A tyrosine lies exposed on the β-sheet of outer membrane lipoprotein A from Neisseria shayeganii, offering its ring to nonpolar side chains. A 64-residue minibinder covers it and the neighboring strands with its second and third helices. All structures and binding effects described here are computed, and none has been measured.

The target sequence: MDQVQYRGTMYYHYHDNQPQTADVLATYRGSDKTLAMKIDGSGDNGVRTWYLGGFGNTVRRGSSNLSVPVSDNGKVSGTLWLDNTGGRDARLKPDGHFDGGFYGTQGEVLTGKASNEGGEKWEGVIGATAAQAKP

The starting binder: DDDDDDERLIRLAEERLKPRIGKKVLAKVVRFFRRARKAPSKDNRDGAREIIKLFEDFFLDMAR

In silico complex, binder last:
């Protein structure tokens, strides 16, 4: 087991509305101490999928820029890269930022804050726990 | 004891959030809090409080 998967939820809202939820799936890779995270939401404005990644001018689905290093103290941050095309365009748009970290003696909890201050403002919180790796 | 204190913190958070969010969302949040209460910081109580406060601030700030 060279990877740890985290599953959870982002609770978020735009400007004036009730909170919405999105499904979080994150993978920590121990070999290079990186985190990849996908946040699947849908709502009135269509399908929205965010991917955690590093800074860049152009980021595409599946690129190596869609993982971020985890610091020695368990903190992680990065840009949330948005696909709002339903998968029709592999190019992603920057649409937010995540700041969070791992909790637990074995890092079994991943949590943090997400937000977008530009464009269509939104904010949210993420809570995810390590999935059991056993069959 | 420390386990009782953590559960009390979770129950207080549950009561504060109960009028603000739906039952299904609240249940998911409380389940997460219970999984997170054993999360280490230097002090398990402080770690759980940080997580609970993060979620309370989010949900209570959005209350209208």
């Amino acid at each position: 087991m060279d990877q740890v998967q985290y599953r959870g939820t982002m609770y978020y809202h735009y400007h004036d509305n009730q909170p919405q939820t999105a499904d979080v799936l994150a993978t920590y890779r121990g070999s290079d101490k990186t985190l990849a995270m996908k946040i699947d939401g849908s709502g009135d404005n269509g399908v929205r999928t965010w991917y955690l990644g590093g800074f860049g001018n152009t980021v595409r689905r599946g690129s190596s820029n869609l993982s971020v290093p985890v610091s020695d103290n368990g903190k992680v941050s990065g840009t949330l890269w948005l696909d709002n095309t339903g998968g029709r365009d592999a190019r992603l748009k920057p649409d937010g930022h995540f700041d969070g970290g791992f909790y637990g003696t074995q890092g079994e909890v991943l949590t943090g804050k997400a937000s977008n201050e530009g464009g269509e403002k939104w904010e949210g919180v993420i809570g995810a726990t390590a999935a059991q790796a056993k069959p | 004891d420390d386990d009782d204190d953590d559960e009390r913190l979770i129950r207080l958070a549950e009561e504060r959030l109960k009028p603000r969010i739906g039952k299904k969302v609240l249940a998911k949040v409380v389940r997460f809090f219970r999984r997170a209460r054993k999360a280490p910081s230097k002090d398990n109580r402080d770690g759980a409080r940080e997580i609970i406060k993060l979620f309370e601030d989010f949900f209570l700030d959005m209350a209208r």

That tyrosine, target Y11, meets binder V25, V29, F55, F58 and F59. Further along the sheet, helix 2 crosses target V109 and T129 and reaches the loop bearing target G104 and T105. Each step mutates the parent, meaning the best binder so far.

In step 1, given F32->I + P40->H, predicted binding drops sharply. In the parent, F32 lies across target V109, G127, A128 and T129, and P40 touches target T105. The variant cannot be placed reliably on the target, and this step cannot divide the blame between its mutations.

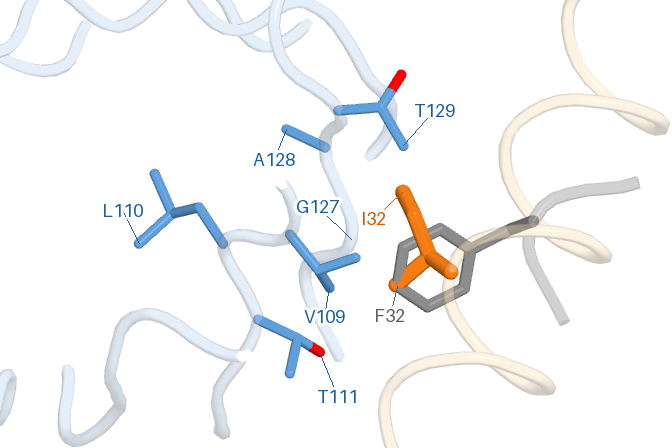
F32->I beside target V109, G127, A128 and T129, with the old side chain gray, the new one orange and target residues blue. Dashes in these pictures mark polar contacts in a single prediction; a bond that most other predictions lack is treated as absent in the text.

Here is the takeaway for F32->S in step 2: modelled binding deteriorates greatly. No dependable complex emerges. Target G127, having no side chain, leaves a shallow floor that suits a flat ring, and small, polar serine probably leaves it uncovered.

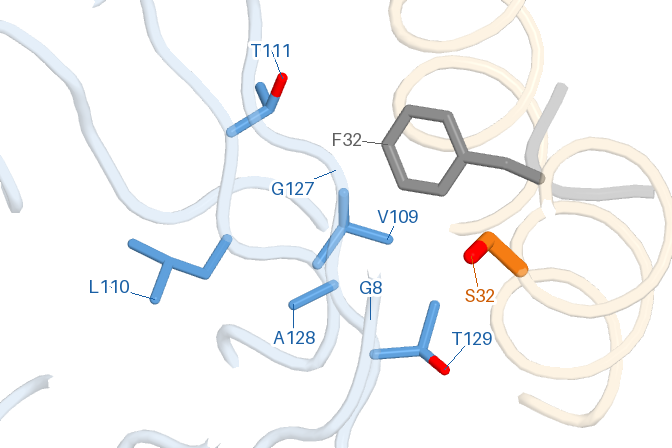
F32->S with target V109, T111, G127, A128 and T129.

In step 3, L54->M is expected to leave binding about as is. Methionine keeps leucine's contacts with target G112, K113 and V125 and adds target T111, while binder R35 gains a hydrogen bond to the target A130 backbone. The added contacts bring no clear benefit, and leucine stays.

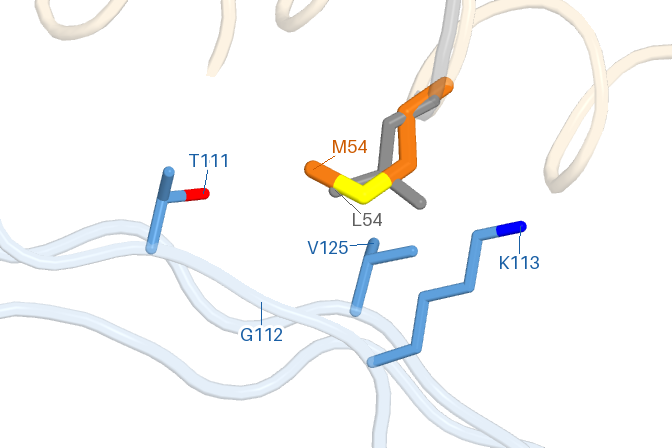
L54->M with target T111, G112, K113 and V125.

Once V29->Y is in the sequence, in step 4, predicted affinity is far lower. Valine rests against target Y11, whereas the variant has no trustworthy placement. A bulky ring probably cannot fit where the helix approaches the target's own tyrosine.

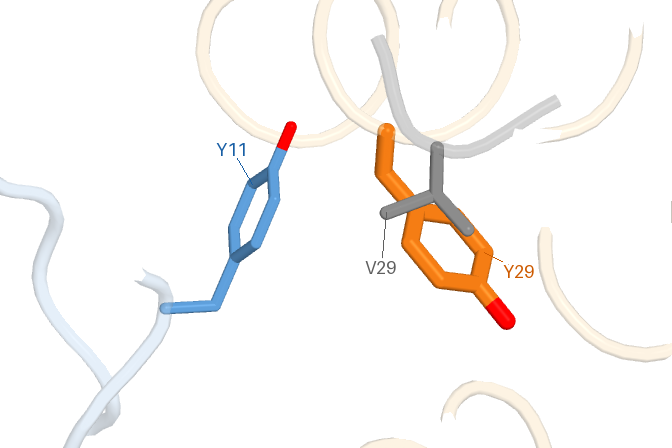
V29->Y beside target Y11.

Given V25->I + F55->V in step 5, computed binding falls steeply. Both original residues touch target Y11, and F55 also covers target V125 and I126. The variant's position is uncertain. Losing the ring seems more damaging than enlarging a valine, although the pairing leaves this an inference.

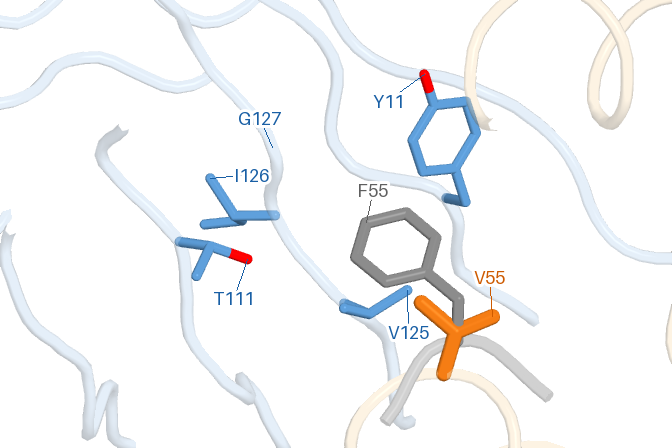
F55->V with target Y11, V125, I126 and G127.

The takeaway for R35->V in step 6 is that predicted binding holds steady. Valine still touches target T129 but gives up arginine's hydrogen bond to it. Binder A36 loses target V109, while P40 gains a backbone hydrogen bond with target T105. The arginine's bond appears dispensable or compensated, and the parent stands.

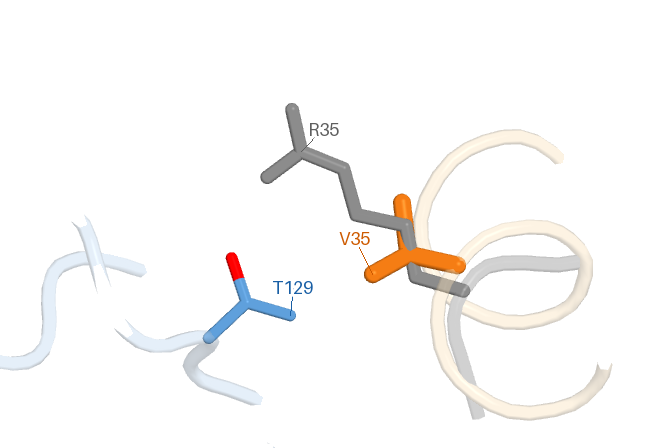
R35->V beside target T129.

In step 7, P40->I is expected to improve binding. Proline touches target T105, whereas isoleucine settles against target Y103. A larger, branched hydrocarbon plausibly covers more nonpolar surface at this end of the sheet. I40 is carried forward.

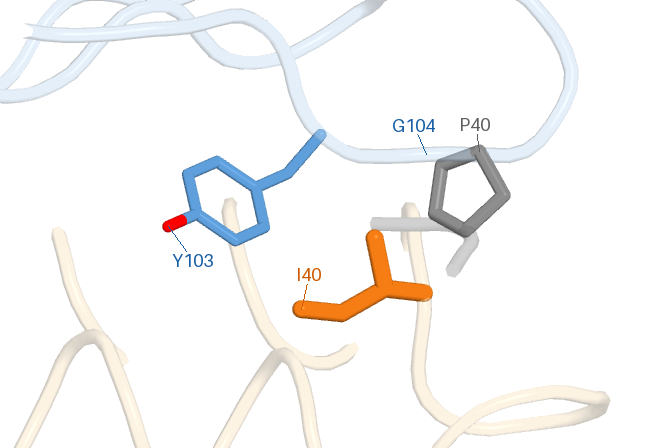
P40->I near target Y103 and G104, with the old binder laid onto the new pose.

With A36->L in the sequence, in step 8, modelled affinity is much lower. Alanine sits against target V109, and the leucine variant finds no convincing fit. The gap between helix and sheet is probably too shallow for a side chain this long.

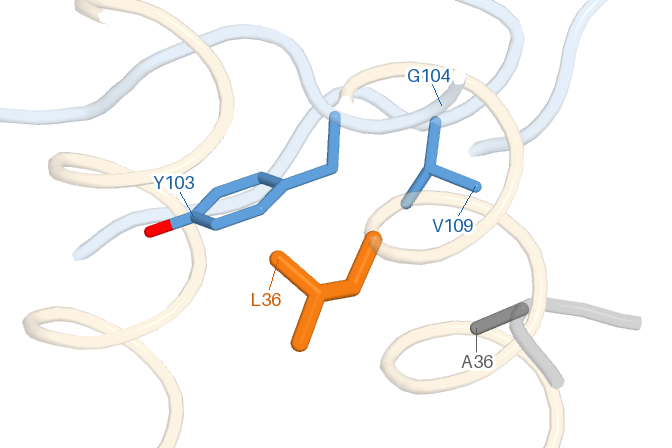
A36->L near target Y103, G104 and V109, with the variant laid onto the parent's pose.

In step 9, given A36->L + R64->H, predicted binding drops heavily. Unlike A36, which faces target V109, the terminal R64 has no lasting partner on the target. The complex is again unresolved, and leucine by itself is enough to explain that.

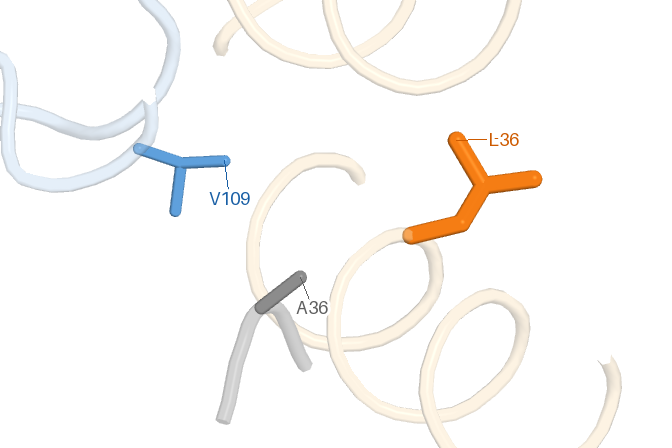
A36->L beside target V109, with the variant laid onto the parent's pose.

For R64->Q in step 10, the takeaway is that computed binding holds steady. Neither side chain engages the target consistently, so the charge at this tail position seems to matter little. The parent keeps R64.

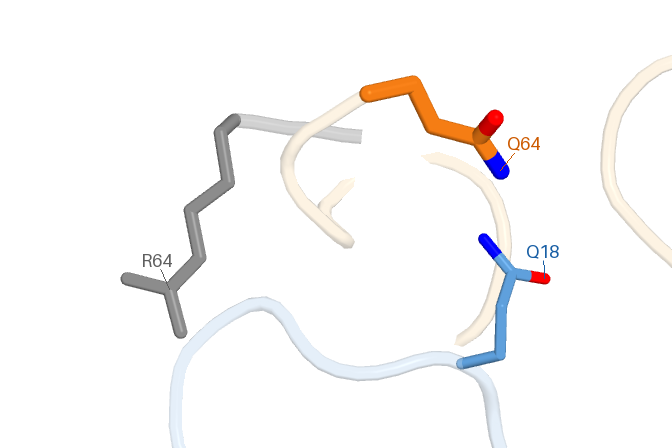
R64->Q near target Q18, with the old binder laid onto the new pose.

In step 11, K38->R + A39->L is expected to strengthen binding. Position 38 makes no sustained contact before or after, but L39 keeps alanine's contact with target E108 and extends to target T129. Binder I40 and I51 pick up target V109 while leaving target Y103 and T111, respectively. Binder F55 gains target G127, and F58 loses target Y12. Leucine's reach is the likelier cause, though it is not tested alone. Both mutations enter the parent.

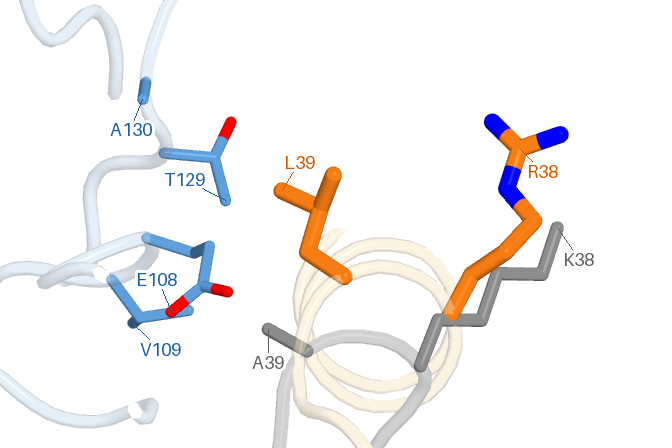
K38->R + A39->L with target E108, V109, T129 and A130.

Once F32->D is present, in step 12, predicted affinity is far lower. The ring spanning target V109 and G127 to T129 is gone, and no reliable binding mode remains. Aspartate probably combines lost packing with the cost of stripping water from a charge.

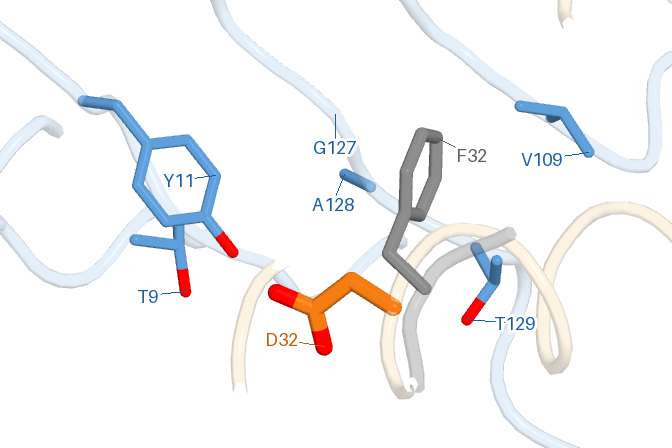
F32->D near target V109, G127, A128 and T129, with the variant laid onto the parent's pose.

Given G47->Q + M62->I in step 13, modelled binding rises. Glycine only grazes target Y103, while glutamine lies against it and hydrogen-bonds to the target G104 backbone. I62 retains methionine's contacts with target H13 and P19. Binder N44 gains a hydrogen bond to target T105, although I40, E50 and F55 lose touch with target G104, Y103 and G127, respectively. The new bonds to the loop may explain the gain, but neither mutation is isolated. Both are kept.

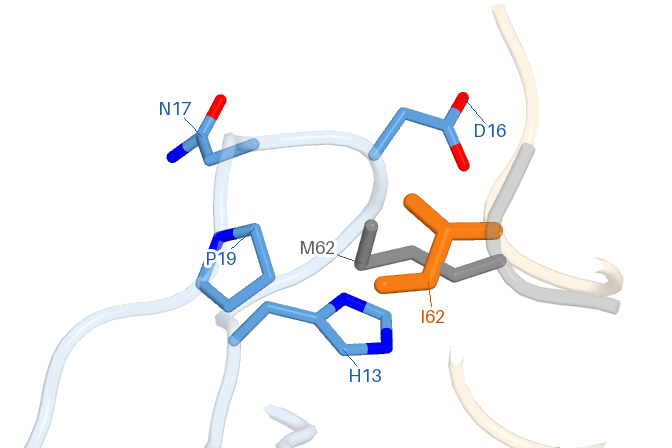
M62->I with target H13, D16, N17 and P19.

The takeaway for K24->R in step 14 is that expected binding hardly moves. One positive side chain replaces another, and neither holds on to the target. K24 stays.

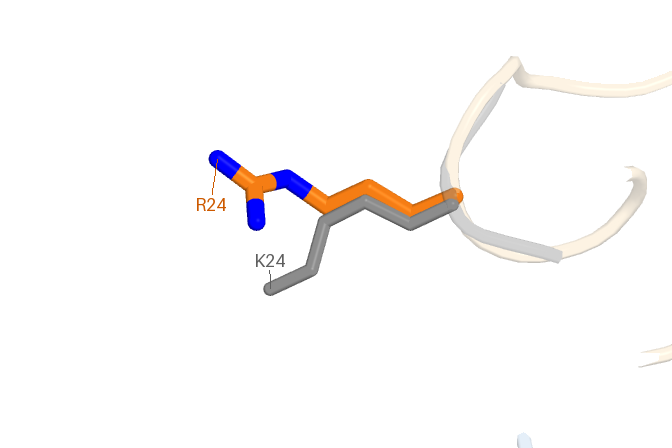
K24->R, with no target residue close enough to be drawn.

In step 15, V25->I is predicted to leave binding much as it is. Isoleucine keeps target Y11 and adds target P19 and T21 without evident reward, so V25 remains. This tolerance, though seen in a later parent, points to F55->V as the trouble in step 5.

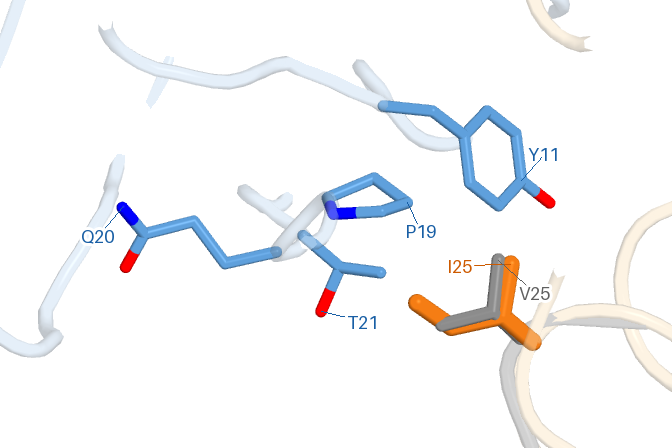
V25->I with target Y11, P19, Q20 and T21.

With A36->V in place, in step 16, computed affinity is higher. Alanine only brushes target V109 in this parent, and valine makes fuller contact. Binder I40 also gains target G104 and E108, and N44 gains target G104. Valine seems to fill a space that leucine overfills, although the two are tried in different parents. V36 is kept.

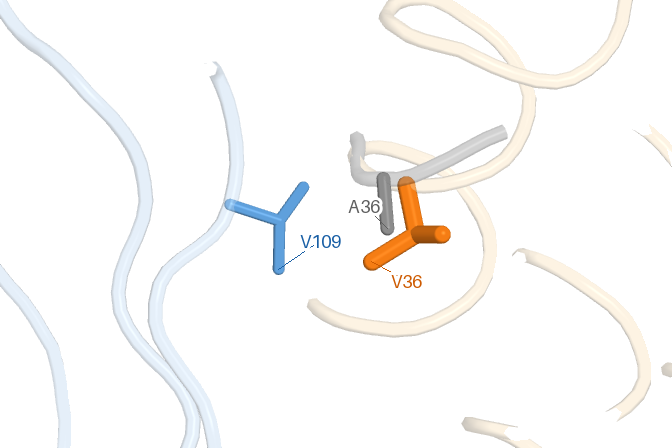
A36->V beside target V109.

The best design carries A36->V + K38->R + A39->L + P40->I + G47->Q + M62->I. It is predicted to bind far better than the starting binder, with a confidently modelled interface.

Its sequence: DDDDDDERLIRLAEERLKPRIGKKVLAKVVRFFRRVRRLISKDNRDQAREIIKLFEDFFLDIAR

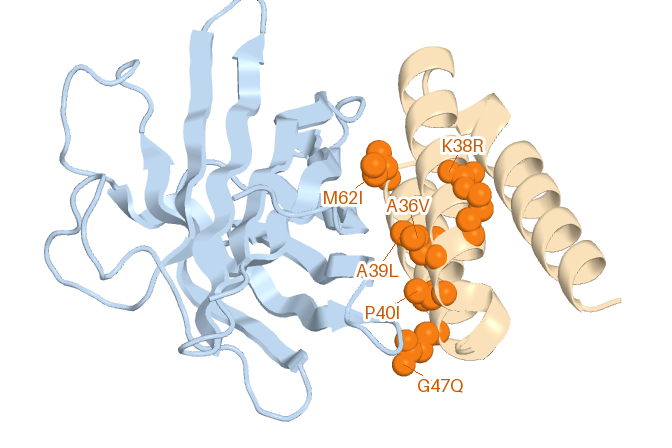
The whole final complex, with the target pale blue, the binder pale orange and side chains that differ from the start as orange spheres.

The predictions favor a binder that lays aromatic rings across this sheet: F32 over target V109 and G127 to T129, and F55, F58 and F59 around target Y11. The evidence is strongest for F32 and indirect for F55, while F58 and F59 are supported by contacts alone. Compact nonpolar side chains suit the close approaches, with V29 against target Y11 and V36 against target V109.

Toward the target's loop, the favored design places the larger aliphatics L39 and I40 by target E108, and the amides of N44 and Q47 in hydrogen bonds with target T105 and G104. Binder positions 24, 25, 35, 54 and 64 tolerate the single substitutions tried, without clear predicted gain. The changes to avoid are a small polar or charged residue at binder position 32, tyrosine at 29, leucine at 36 and, probably, loss of the ring at 55.